# Recognition of a RAMA Domain by a Nanobody

A glutamate on one strand of the target offers a negative charge right beside a phenylalanine and an isoleucine. With a nearby helix and loops, these residues form a site that is part polar and part oily. The target is a RAMA domain-containing protein from Chitinophagaceae, and the binder is a nanobody. All structures and binding effects here are model predictions, not experimental findings.

Target sequence: MSLSANTLKKTSITLKMLIDVGLLHAGQEIFCENPSIKGVINLDGSITVNVDGKDCHFEYLSGAARHIEKRSLNGWLYWHTSIEGEKFCIGSFRDQYLLNEKKPL

Starting nanobody: QVQLQESGGGLVQPGGSLRLSCAASGSDISNYYMGWYRQAPGKQRELVAAISVTGYTNYADSVKGRFTISRDNAKNTVYLQMNSLKPEDTAVYYCTAIDLFRRKKYWGQGTQVTVSS

The two are predicted to dock like this:
Amino acid sequence: MSLSANTLKKTSITLKMLIDVGLLHAGQEIFCENPSIKGVINLDGSITVNVDGKDCHFEYLSGAARHIEKRSLNGWLYWHTSIEGEKFCIGSFRDQYLLNEKKPL
Amino acid sequence: QVQLQESGGGLVQPGGSLRLSCAASGSDISNYYMGWYRQAPGKQRELVAAISVTGYTNYADSVKGRFTISRDNAKNTVYLQMNSLKPEDTAVYYCTAIDLFRRKKYWGQGTQVTVSS
């Protein structure tokens, strides 16, 4: 019995997919704290973060987080955004995608 | 849209316990990020606890180990179990629901919790 044939793996979900369904937007602001670093999610799902006044480009969230923290860590938990004053790790949007398993029409 | 109604507040002595309930109507909360905020007199409203659509929880440092947020999607209800209450927990407690897809935040009317000798 293959349950995986009907299950979308969490690790296969990209920022681009989240943008395509409207859960995130191109230009979506993201940030981390301690240190306080800001960035944006690009249309193609890559990330641009401002580190020490310089914009740095990364293909994925964990790569950007590793650049800052100098160790491997989960970028989906490291990076955050806000909705009406409430902070959400970016992984919250991936979790919502999995729950809905749908795209904007 | 979702409507939220809190209950379970009241007067309790320090060290006591209360369980707040947030009954939702108008929408199924299973797709909502749920939370509790509080506002003490003269202070800004602050996040106390939150629970994601998948069950991950987050707490303010001041309540960690004493408060527990939970959700019962079948009853369309969210709870805040508050143990080891202190006078500084005195506040109006508000339930919140956030629809991540529509980027909308909904608030309940609040319930008063008073911790006093």

Residues are numbered sequentially along each chain, and mutations are always in the binder. At the start, its CDR3 loop lies across the target's Leu23, Ile83, Phe88 and Phe93, while CDR2 meets the helix bearing Asp95. The binder's Tyr37 and Lys105 engage the glutamate, Glu86.

## Round 1: R103G and K105R

Carrying R103G and K105R in CDR3, the binder is predicted to form a far weaker interaction than the starting design, which stays. Arg103 hydrogen-bonds to the target's Gln28 and Leu23 backbone and rests against Ile83 and Phe93, while Lys105 forms a salt bridge with Glu86. Glycine has no side chain to fill the first role, but the mutant's placement is too uncertain to trace new contacts.

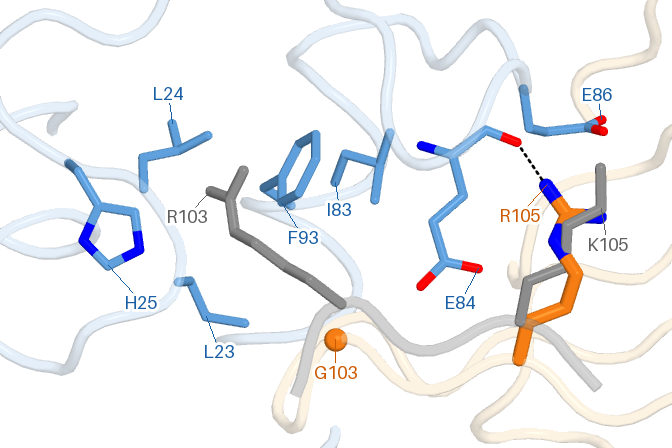
R103G and K105R near the target's Leu23, Ile83 and Glu86, with old side chains gray, new ones orange and target residues blue. Only one of the repeated predictions is pictured each time, with dashes for its possible hydrogen bonds; only those that persist from model to model count as bonds in the text.

## Round 2: Y33H and R103Q

With Y33H in CDR1 and R103Q in CDR3, the binder is predicted to bind far better than the starting design, and both are kept. Where Tyr33 only leans on the target's Glu86, His33 hydrogen-bonds to it and still touches Phe88. Gln103 preserves arginine's contacts with a neutral amide, which may suit the oily Ile83 and Phe93. The binder's Lys105 also gains a hydrogen bond to the Glu84 backbone. Neither mutation can be credited alone.

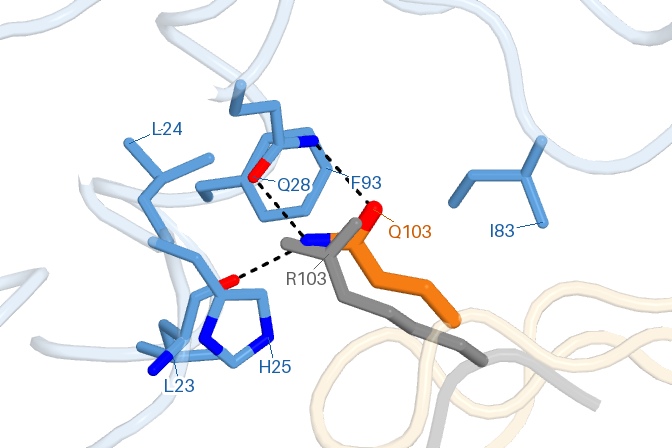
R103Q beside the target's Leu23, Gln28, Ile83 and Phe93.

## Round 3: F101W

F101W in CDR3 improves predicted affinity and is carried forward. Phe101 touches the target's Leu23, Gln96 and Asn100. Tryptophan's larger ring system extends to Val21, Gly22 and Leu105, and its NH can supply the new hydrogen bond to Asn100. The binder's Asn31 also gains hydrogen bonds to Gln96 and Asn100. Broader coverage and added polar pairing plausibly explain the gain.

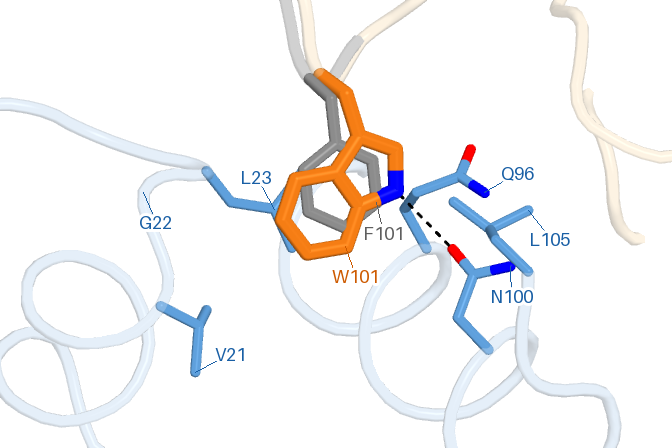
F101W among the target's Val21, Leu23, Gln96 and Asn100.

## Round 4: T54H and K105R

The computed effect of T54H in CDR2 with K105R in CDR3 is strongly unfavorable, and the pair is dropped. His54 lies against the target's Asp95, which threonine only grazes. Arg105 retains the Glu86 salt bridge but loses the hydrogen bond from its own backbone to Glu84, and the binder's Asn31 loses its bond to Gln96. The bulkier arginine may fit poorly, though these modest changes do not fully explain so large a decline.

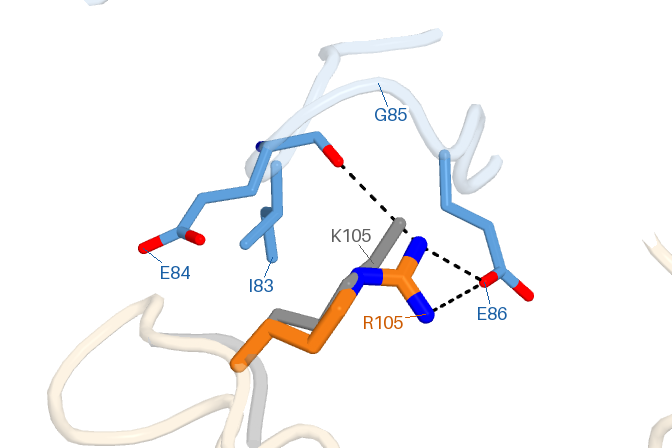
K105R beside the target's Ile83, Glu84 and Glu86.

## Round 5: T54V and N58S

Predicted affinity after T54V and N58S, both in CDR2, stands above that of the best design so far, and both are retained. Valine replaces threonine's hydroxyl with a methyl group and settles more closely against the target's Asp95. Position 58 has no lasting target contact as either asparagine or serine. Closer packing at 54 is a possible cause, but the pairing leaves it unproven.

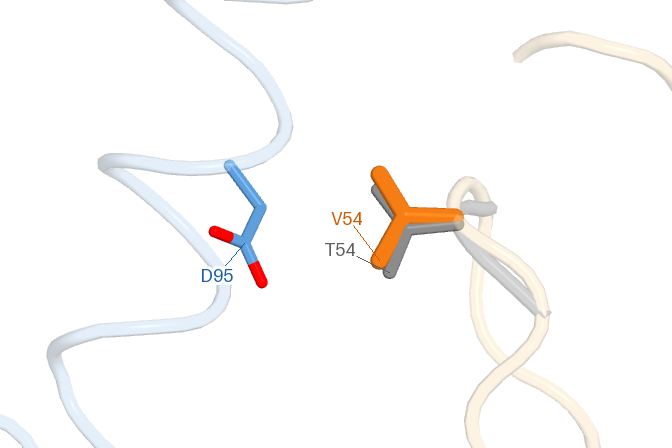
T54V next to the target's Asp95.

## Round 6: N31Q and I98F

With N31Q in CDR1 and I98F in CDR3, the binder is expected to grip the target less well, so neither is kept. Gln31 preserves asparagine's hydrogen bond to the target's Asn100 but gives up Gln96 and Leu105. Phe98 touches Ile83, Glu86 and Phe88 as isoleucine does, and adds Glu84. The ring may crowd this spot despite its wider reach.

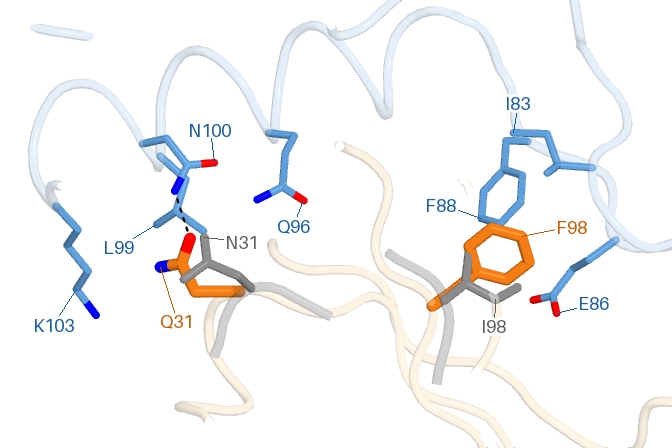
I98F and N31Q with the target's Ile83, Glu86, Phe88, Gln96 and Asn100.

## Round 7: W101S and Q103M

Carrying W101S and Q103M in CDR3, the binder forms a far weaker modelled interaction than the best design so far, which stands. Ser101 only brushes the target's Gly22 and Leu23, leaving most of tryptophan's surface uncovered. Met103 still meets Ile83 and Phe93 but cannot reproduce glutamine's hydrogen bonds to Gln28 and the Leu23 backbone. Either loss could be costly.

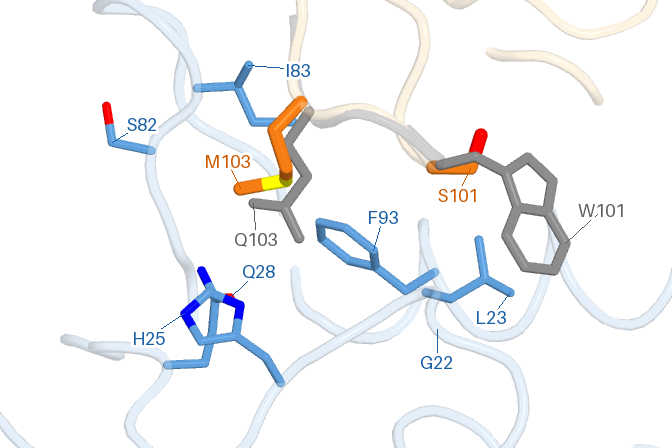
Q103M and W101S near the target's Gly22, Leu23, Gln28 and Phe93.

## Round 8: W101F

Carrying W101F, the binder is predicted to bind worse than the best design so far, so tryptophan stays. Phenylalanine holds on to the target's Leu23, Gln96 and Asn100 but no longer reaches Val21 or Gly22. The hydrogen bonds to Asn100 from this position and from the binder's Asn31 disappear. The reversal supports the reading of round 3.

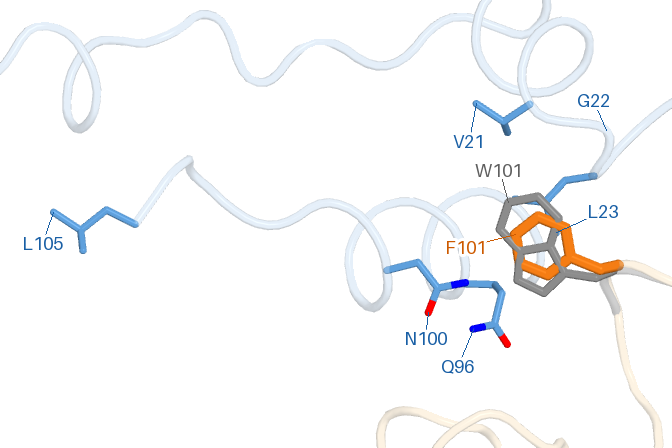
W101F facing the target's Val21, Gly22, Leu23 and Asn100.

## Round 9: K105H

K105H in CDR3 severely compromises predicted affinity and is discarded. Histidine hydrogen-bonds to the target's Glu84 and Glu86 and touches Ile83, but lysine's salt bridge to Glu86 is gone, as is the contact between the binder's Ile98 and Glu86. A short, mostly neutral ring appears to be a poor substitute for a flexible, charged side chain between these glutamates.

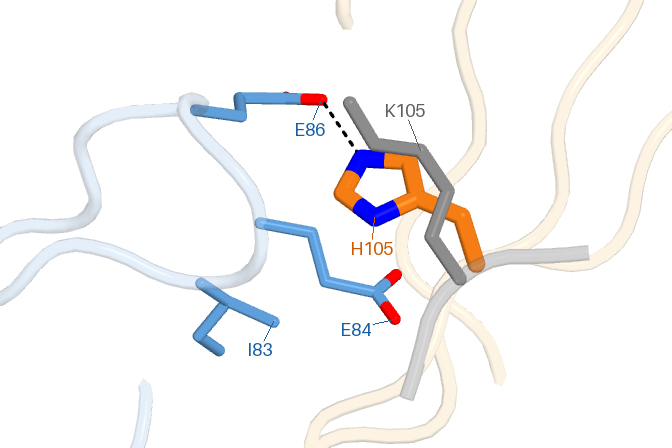
K105H beside the target's Ile83, Glu84 and Glu86.

## Round 10: Y56K

Y56K in CDR2 has essentially no computed effect on binding and is not adopted. Tyrosine only skims the target's Asp95, and lysine finds no stable partner. A positive charge near an acid need not pair with it, particularly where the side chain can turn toward water.

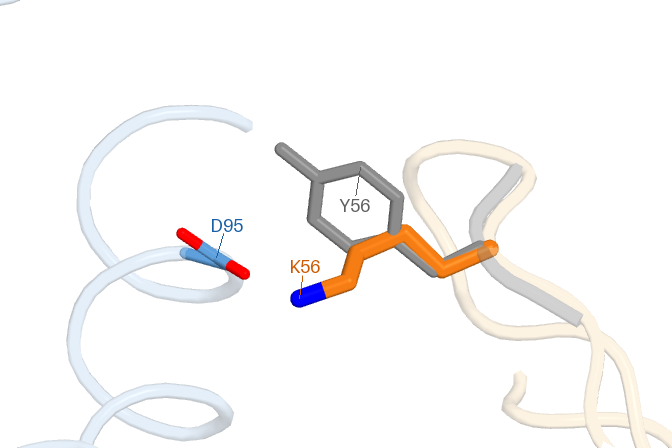
Y56K near the target's Asp95.

## Round 11: N31Q and Y56R

Predicted affinity after N31Q and Y56R stands about level with that of the best design so far, which is retained. Gln31 this time keeps the hydrogen bonds to the target's Gln96 and Asn100, though it loses Leu105. Arg56 forms a salt bridge with Asp95 that tyrosine cannot make. The bridge may be too exposed to add much, or the mutations may offset each other.

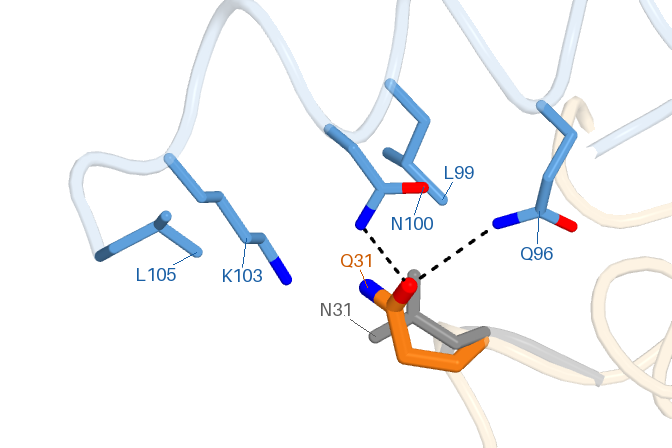
N31Q near the target's Gln96, Asn100 and Leu105.

## Round 12: A50P and W101V

With A50P in CDR2 and W101V in CDR3, the binder's predicted grip is far worse, and both are dropped. Position 50 remains at the fringe of the target's Glu86, although proline could strain the binder's backbone. Of tryptophan's partners, Val101 retains only Leu23, and the binder's Asn31 trades Gln96 and Asn100 for the target's Lys103. Valine seems too small to span this surface.

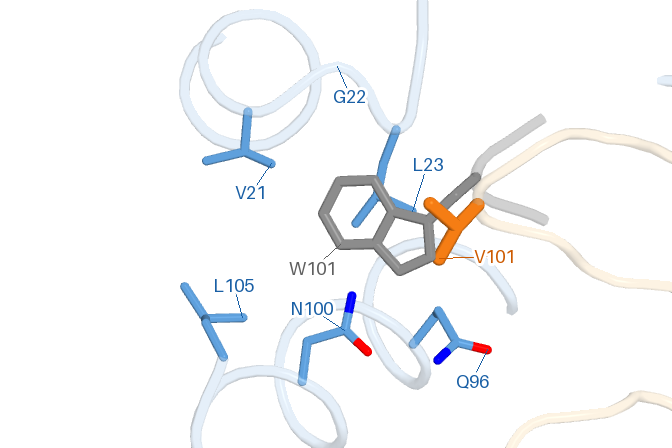
W101V facing the target's Val21, Leu23, Gln96 and Asn100.

## Round 13: L100M and K105I

Carrying L100M and K105I in CDR3, the binder is predicted to interact far more weakly than the best design so far, so neither is kept. Met100 keeps leucine's contacts with the target's Ser92, Phe93 and Gln96 but exchanges Phe88 for Ile83. Ile105 spreads over Ile83 and Phe88, yet cannot form a salt bridge with Glu86, which also loses its hydrogen bond to the binder's His33. Extra nonpolar contact probably cannot repay leaving that carboxylate with fewer polar partners.

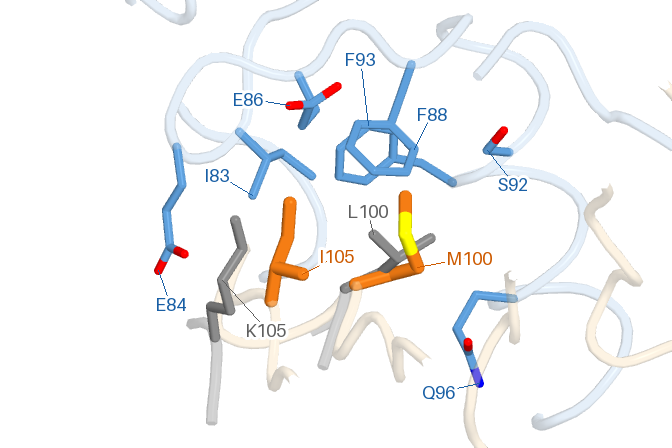
L100M and K105I among the target's Ile83, Glu86, Phe88 and Phe93.

## Round 14: L100D

Carrying L100D, the binder is expected to bind far worse than the best design so far, and leucine stays. Leu100 nestles against the target's Phe88, Ser92, Phe93 and Gln96, whereas aspartate makes only glancing contacts. The binder shifts position, and its Asn31 and His33 lose their hydrogen bonds to Gln96, Asn100 and Glu86. The likely cause is the cost of stripping water from a charge beside aromatic rings.

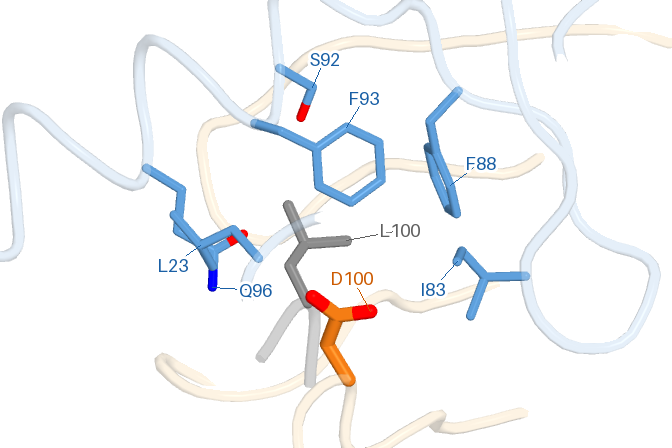
L100D near the target's Phe88, Ser92, Phe93 and Gln96.

## Round 15: L100Y and W101I

L100Y with W101I sharply lowers predicted affinity, and the pair is set aside. Tyr100 keeps leucine's partners and adds the target's Ile83, but the binder's Gln103 loses touch with Phe93, perhaps through crowding. Ile101, like valine, reaches only Leu23, and the binder's Asn31 again leaves Gln96 and Asn100. The loss of tryptophan makes tyrosine's own effect impossible to judge.

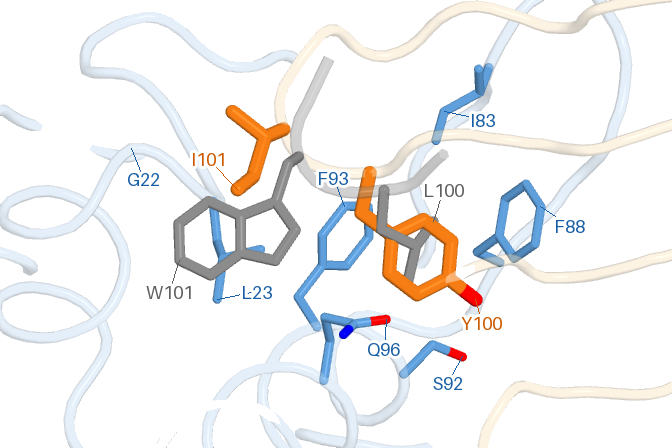
L100Y and W101I beside the target's Leu23, Ile83, Phe88 and Phe93.

## Round 16: I98S and W101Y

The modelled effect of I98S with W101Y, both in CDR3, is strongly unfavorable, and neither is retained. Ser98 still touches the target's Phe88 but lacks isoleucine's reach to Ile83 and Glu86. Tyr101 hydrogen-bonds to Asn100 while missing Val21 and Gly22. The binder's His33 and Asn31 also lose hydrogen bonds, suggesting that the smaller side chains loosen the surrounding interface.

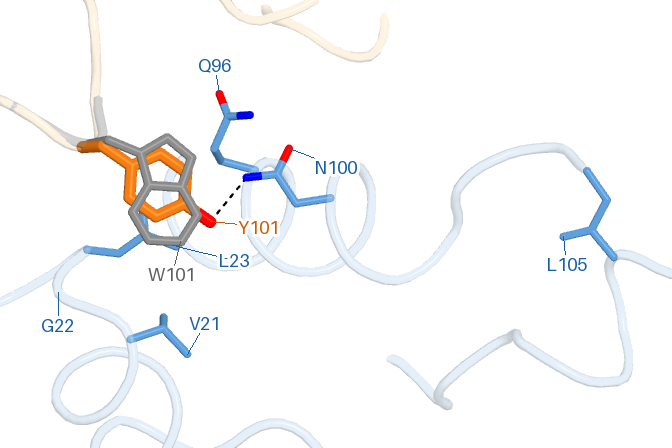
W101Y near the target's Val21, Leu23, Gln96 and Asn100.

## Round 17: Q103E and K104R

Predicted affinity after Q103E and K104R in CDR3 falls below that of the best design so far, which remains in place. Glu103 keeps only the contact with the target's Ile83, losing Phe93 and the hydrogen bonds to Gln28 and the Leu23 backbone. Although shaped like glutamine, glutamate is charged and lacks a side-chain donor, which probably matters here. Position 104 stays peripheral to Ile83 and Glu84 as either lysine or arginine.

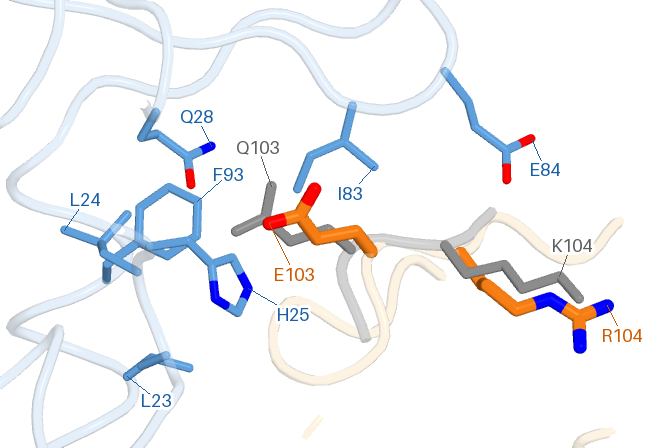
Q103E and K104R near the target's Leu23, Gln28, Ile83 and Glu84.

## Round 18: W101Y

With W101Y alone, the binder is predicted to grip the target less well, and tryptophan is kept. Tyrosine preserves most contacts, including the hydrogen bond to the target's Asn100, but misses Gly22. The binder's Asn31 loses Asn100, and its Leu100 loses Gln96. An aromatic donor thus seems insufficient without tryptophan's shape. The decline is milder than in round 16, implying that I98S adds a cost there.

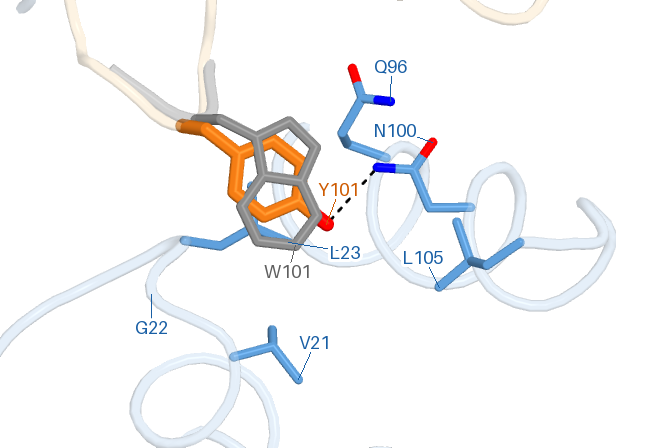
W101Y among the target's Val21, Gly22, Leu23 and Asn100.

## What the target wants from a binder

The best design overall comes from round 5 and carries Y33H, T54V, N58S, F101W and R103Q. It is predicted to bind far better than the start, with a confidently modelled interface.

Final nanobody: QVQLQESGGGLVQPGGSLRLSCAASGSDISNYHMGWYRQAPGKQRELVAAISVVGYTSYADSVKGRFTISRDNAKNTVYLQMNSLKPEDTAVYYCTAIDLWRQKKYWGQGTQVTVSS

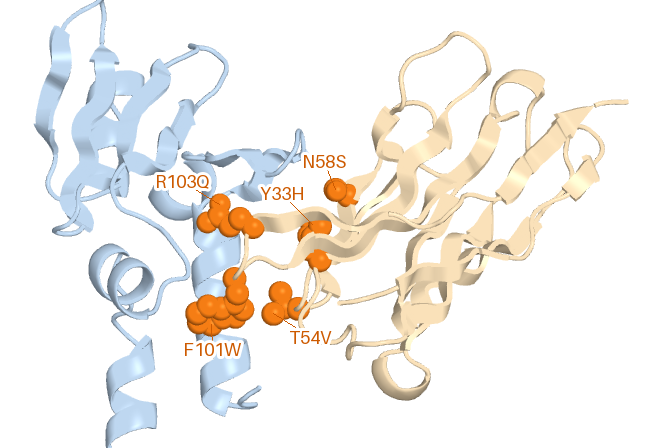
The final complex, with the target pale blue, the binder pale orange and side chains that differ from the start as orange spheres.

The predictions favor a CDR3 with a nonpolar center and well-matched polar edges. The binder's Ile98 and Leu100 supply medium-sized aliphatic side chains for the surface formed by the target's Ile83, Phe88 and Phe93. At binder position 101, tryptophan is preferred to phenylalanine or tyrosine, spanning from the target's Val21 to Asn100. At 103, glutamine offers a neutral amide to Gln28 and the Leu23 backbone.

Around the target's Glu86, the favored arrangement is a salt bridge from the binder's Lys105 with hydrogen bonds from His33 and Tyr37. Along the target's helix, the binder's Asn31 pairs with Gln96 and Asn100, while Val53 and Val54 add compact packing. Binder position 56 appears tolerant, with no evident reward for positive charge.

The predictions argue most directly against aspartate at binder position 100, smaller side chains at 101 and histidine at 105. Designs that resize Ile98, remove the hydrogen-bond donor at 103 or put arginine or isoleucine at 105 also fare worse, although each of these changes comes with a second mutation.